Biochemist: The target is a phage transcriptional regulator of the RinA family.

Target sequence: MTAKEYLEQVRHKQAEIGNLKRDKEAVKDMLYSLGGGGEGERVQSSRNNDKFGTLFSRIDEMERKIDDKIIDLMQFRMKVSEQINALDNVSYITILNCRYIHFQSWEKIARSAFDEERNVRSVQKLNGLALQEFEKKYAVMLAELTLEAI

Starting minibinder: RRRRKALRRLLLNQAMFLLEFAELFREIFERKMRRIKRKMERDKKKGKKGGKSSSKEAKEEIEFLQLEAGMVSQIIEALKDIIEKFKKEEKEEE

Structural biologist: All structures and outcomes here are computed predictions, not laboratory measurements.

Biochemist: What does E20->Y do in the binder's first helix?

Structural biologist: It is predicted to be harmful. E20 forms a salt bridge with target R77, whereas the tyrosine mutant has no reliable docked position. The bulky ring may fit poorly there. The starting design stays.

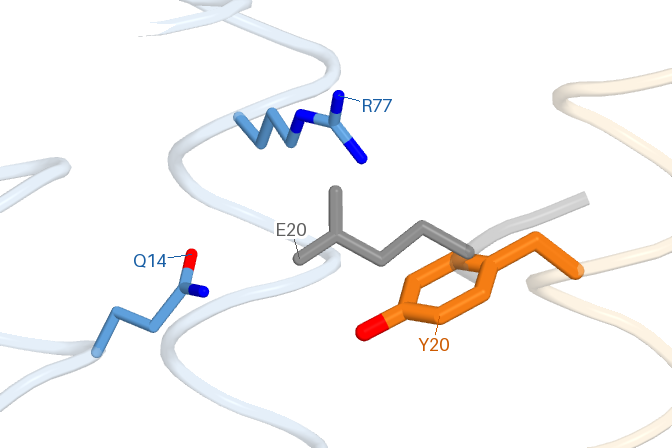
E20->Y beside target Q14 and R77, with the old side chain gray, the new one orange and target residues blue. Dashes in these pictures mark polar contacts in a single prediction; some don't hold up in repeat predictions, and the text doesn't count them.

Biochemist: How about R2->K, F17->L and E20->T together?

Structural biologist: This mutant is predicted to be very helpful and becomes the best design so far. Position 2 still just grazes target D115. F17 rested against target R77, S81, I101 and H102, which leucine only brushes, and threonine gives up the R77 salt bridge. Smaller side chains may let the helix settle better, but the contacts don't explain the gain or single out a swap.

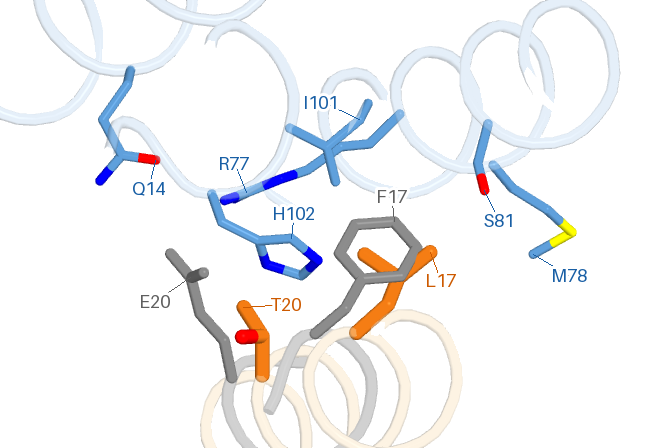
F17->L and E20->T near target R77, S81, I101 and H102.

Biochemist: And L17->M with I28->A?

Structural biologist: The pair is predicted to be very harmful, with no dependable binding mode, so it is dropped. L17 touched the target lightly, while I28 lay against target D67, I70 and I71. Alanine probably leaves that largely hydrophobic patch uncovered, though methionine may share the blame.

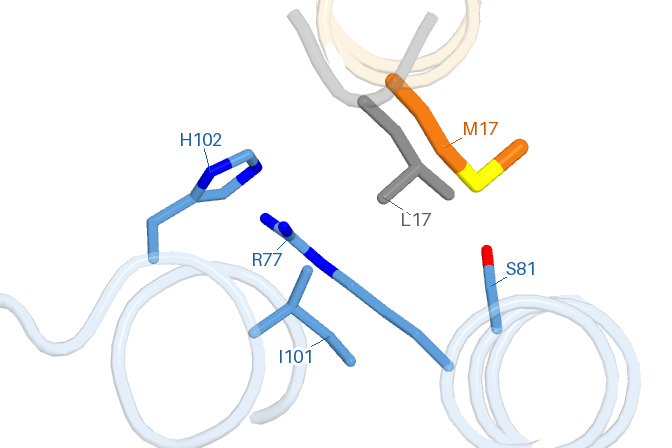
L17->M near target R77, S81, I101 and H102.

Biochemist: What happens with R9->M and R42->S?

Structural biologist: They are predicted to be very harmful and are not kept. R9 hydrogen-bonded to the backbone of target A113 and F114 and paired with D115. R42 leaned on target F56 and paired with D60. The mutant's placement is uncertain, plausibly because neutral side chains cannot replace these salt bridges at opposite ends of the interface.

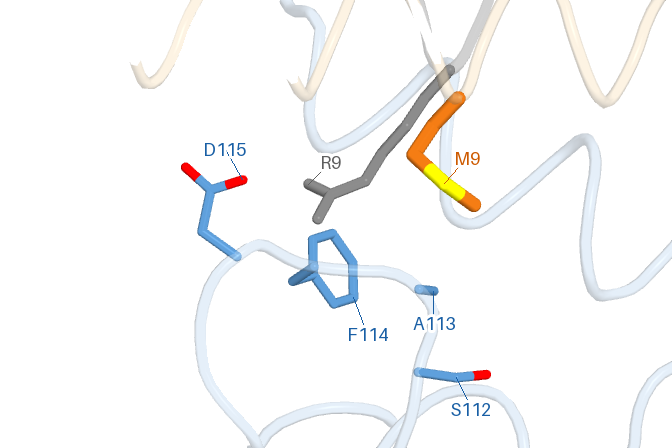
R9->M beside target S112, A113, F114 and D115.

Biochemist: What about K5->H, I28->R and K45->D?

Structural biologist: A very harmful result is predicted, without a convincing complex, and the best design so far stands. K5 and K45 only skimmed target D115 and Q44, respectively. That makes I28 the likelier cause, since arginine brings a charge to target I70 and I71, but the swap isn't isolated.

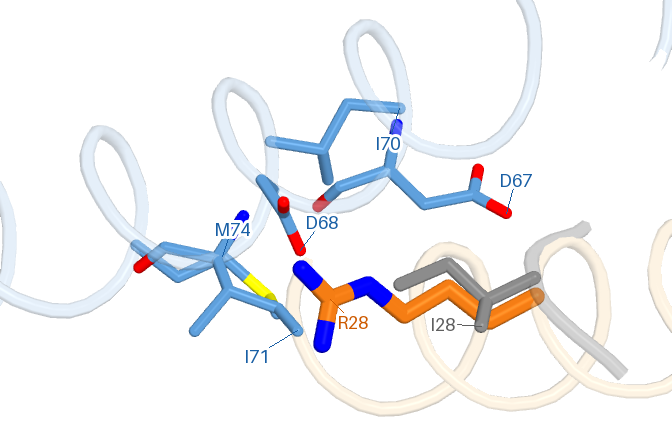
I28->R near target D67, I70 and I71, with the mutant overlaid on the earlier design's pose.

Biochemist: Suppose the swaps are L24->F, I28->T and R35->Y?

Structural biologist: That set is predicted to be very harmful and is discarded. L24 sat against target I70 and M74, I28 covered the neighboring patch, and R35 formed salt bridges with target E63 and D67. No trustworthy arrangement emerges. Crowding at 24, a more polar side chain at 28 or lost charge at 35 could each contribute.

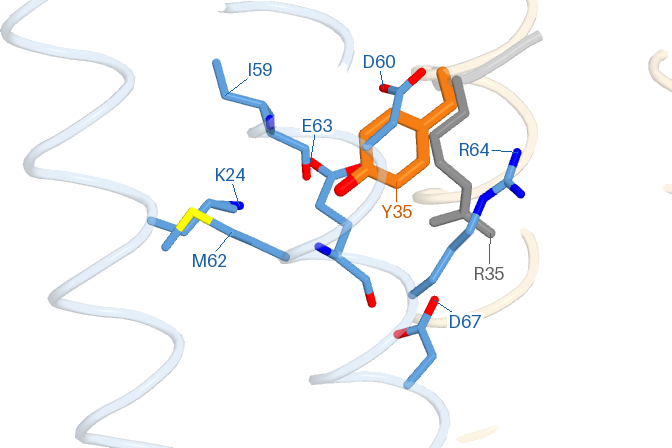
R35->Y near target D60, E63, R64 and D67, with the mutant overlaid on the earlier design's pose.

Biochemist: What does L24->N do alone?

Structural biologist: It is predicted to be very helpful, giving a new best design so far. Asparagine meets target I70 and M74 just as leucine did, while binder L10 gains a contact with target I93. The helix may sit slightly differently, but the local contacts don't account for so large a gain.

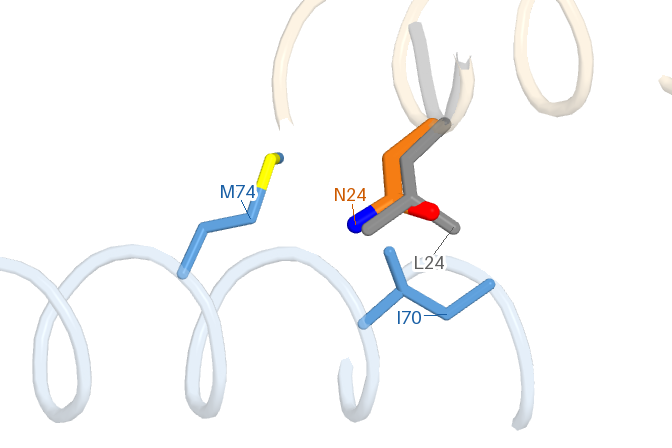
L24->N beside target I70 and M74.

Biochemist: And R31->N?

Structural biologist: This swap is predicted to be harmful, so R31 stays. Asparagine still touches target E63 and avoids arginine's proximity to the positive target K21. However, the salt bridge to target D67 becomes a hydrogen bond, and binder R42 loses target F56. Those changes may together outweigh the relief from repulsion.

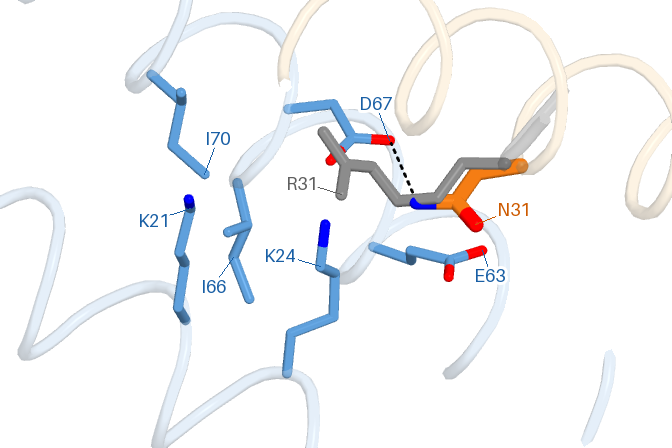
R31->N among target K21, E63 and D67.

Biochemist: How do N13->L and F21->N fare?

Structural biologist: They are predicted to be helpful, and both join the best design so far. Position 13 moves from target N97 to lie against T94, C98 and H102, keeping its backbone hydrogen bond to H102. F21 contacted target M74, R77 and M78; asparagine keeps M74 and hydrogen-bonds to R77. Binder N24 now also bonds to R77, and L17 reaches target M78. Better nonpolar packing and polar partners for the arginine could both matter.

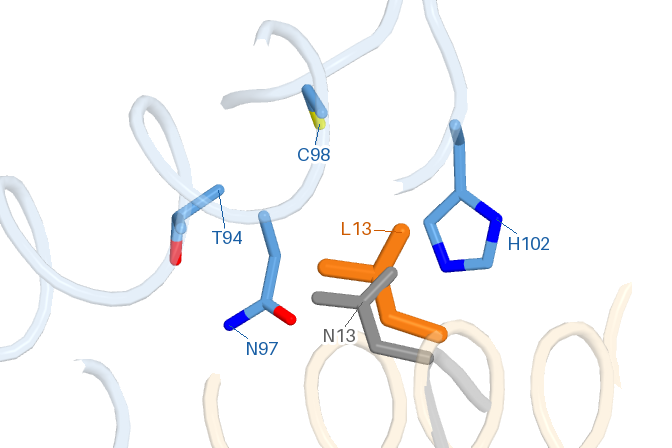
N13->L among target T94, N97, C98 and H102.

Biochemist: What about E41->I with K45->M?

Structural biologist: The pair is predicted to be harmless, with no real gain, and isn't adopted. Neither original residue had a lasting target contact. Isoleucine now touches target F56, methionine reaches target N49 and F52, and binder Q14 hydrogen-bonds to target S81. These additions apparently count for little.

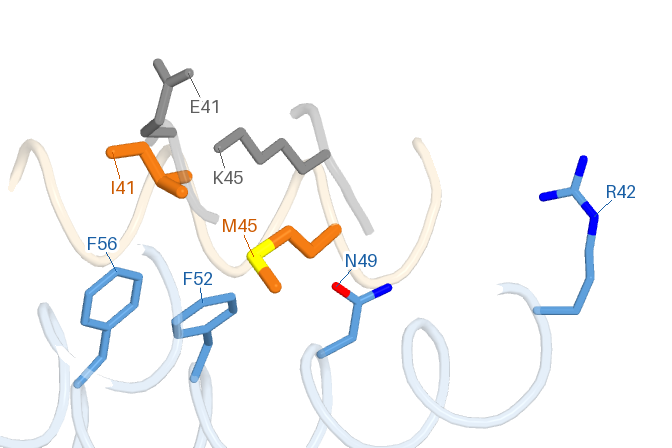
K45->M and E41->I near target N49, F52 and F56.

Biochemist: And E41->I by itself?

Structural biologist: It is predicted to be harmless, leaving the best design so far unchanged. Neither glutamate nor isoleucine holds a steady contact here, although binder Q14 again bonds to target S81.

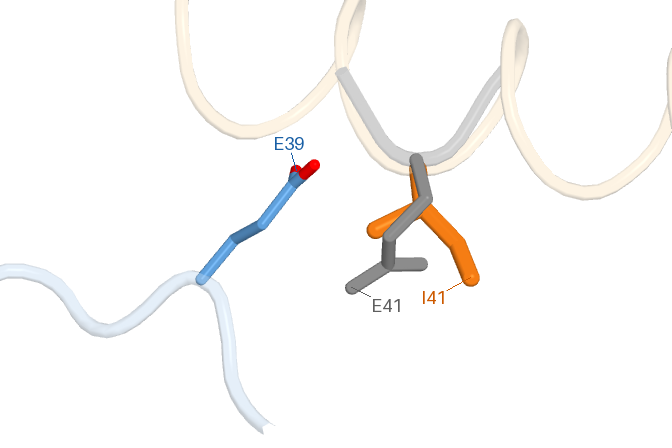
E41->I near target E39.

Biochemist: What if S55->I accompanies E41->I?

Structural biologist: Again the mutant is predicted to be harmless, essentially a tie, and is set aside. Position 55, in the binder's second helix, engages the target neither before nor after, and the same goes for 41. The bond from binder Q14 recurs without evident benefit.

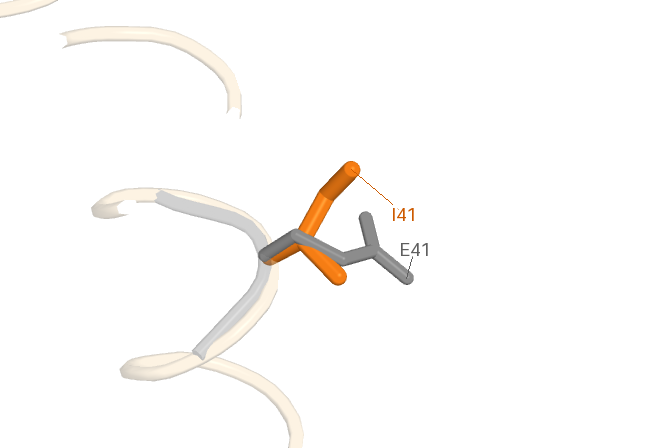
E41->I, with no target residue close enough to be drawn.

Biochemist: How about L13->K, E27->Y and R31->K?

Structural biologist: These are predicted to be very harmful and are rejected, as the binder finds no clear resting place. L13 nestled against target T94, C98 and H102, E27 paired with target K21, and R31 paired with target D67. A charge in leucine's niche or the loss of E27's salt bridge may be responsible; lysine at 31 at least remains positive.

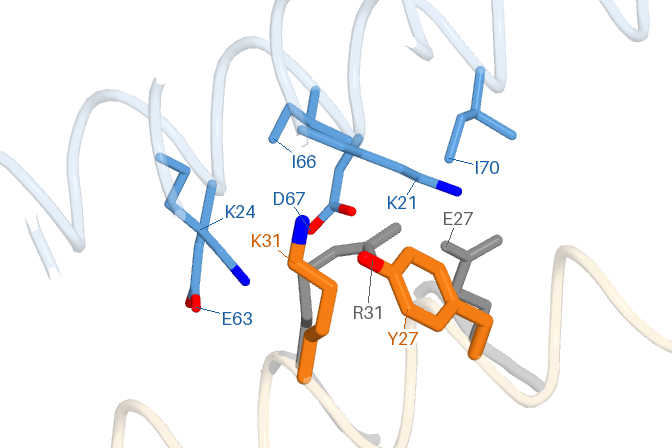
R31->K and E27->Y near target K21, E63 and D67, with the mutant overlaid on the earlier design's pose.

Biochemist: What comes of A15->V and L17->N?

Structural biologist: The prediction is that they are harmful, so neither is kept. Position 15 has no steady contact either way. L17 lay against target R77 and M78, whereas asparagine hydrogen-bonds to R77. Binder T20 gains contact with that arginine, but N24 loses its bond to it. Trading hydrophobic packing for a competing polar group is a plausible cause.

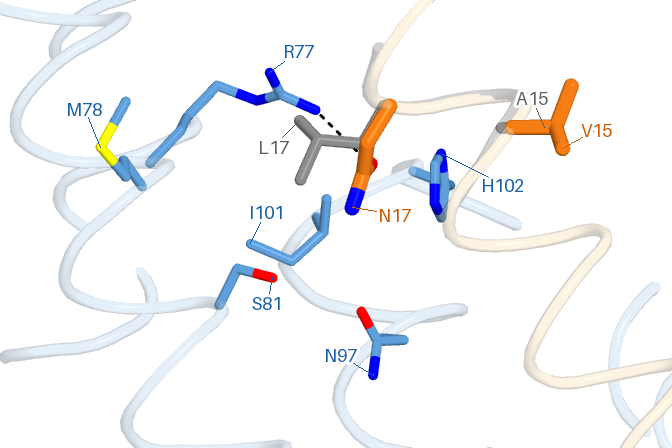
L17->N and A15->V near target R77, M78 and S81.

Biochemist: And R31->S, R34->A and K45->M?

Structural biologist: The trio is predicted to be harmless, with little change, and isn't carried forward. Serine replaces the salt bridge to target D67 with a hydrogen bond and removes the like charge near target K21, while binder E27 gains contact with target I70. Positions 34 and 45 stay disengaged. So arginine at 31 appears dispensable in this setting.

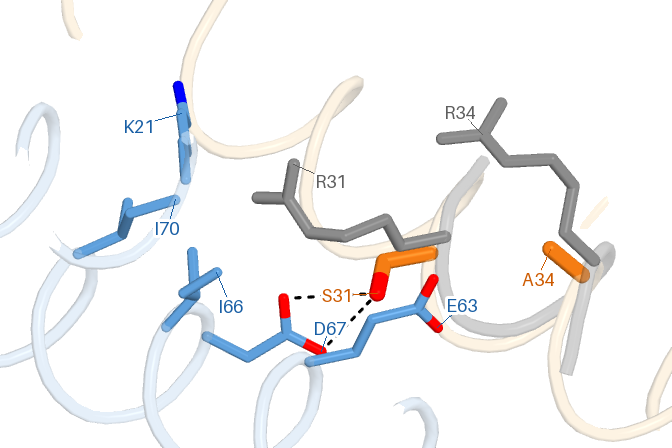
R31->S and R34->A near target K21, E63, D67 and I70.

Biochemist: Which design is best overall?

Structural biologist: The one carrying R2->K, N13->L, F17->L, E20->T, F21->N and L24->N. It is predicted to be far better than the start, with a confidently modelled interface.

Final sequence: RKRRKALRRLLLLQAMLLLTNAENFREIFERKMRRIKRKMERDKKKGKKGGKSSSKEAKEEIEFLQLEAGMVSQIIEALKDIIEKFKKEEKEEE

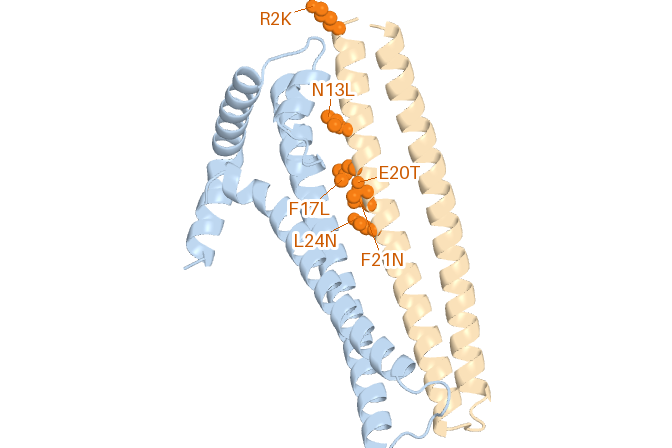
The whole final complex, with the target pale blue, the binder pale orange and side chains that differ from the start as orange spheres.

Biochemist: What does this target want from a binder?

Structural biologist: The predictions favor one long helix with aliphatic side chains in selected places: L10 against target I93 and T94, L13 against T94, C98 and H102, L17 against R77 and M78, and I28 against I70 and I71. Between them, asparagines at 21 and 24 touch target M74 and hydrogen-bond to R77.

Complementary charges flank this center. Binder R9 meets target D115, E27 meets target K21, and R35 and R38 face the target's acidic D60, E63 and D67, with R31 contributing more conditionally.

The predictions argue against tyrosine at 20 and asparagine at 31. From combined swaps, they also caution against replacing I28, putting polar side chains at 13 or 17, or removing the arginines at 9, 35 and 42. Extra hydrophobic residues at 41, 45 and 55 bring no predicted gain.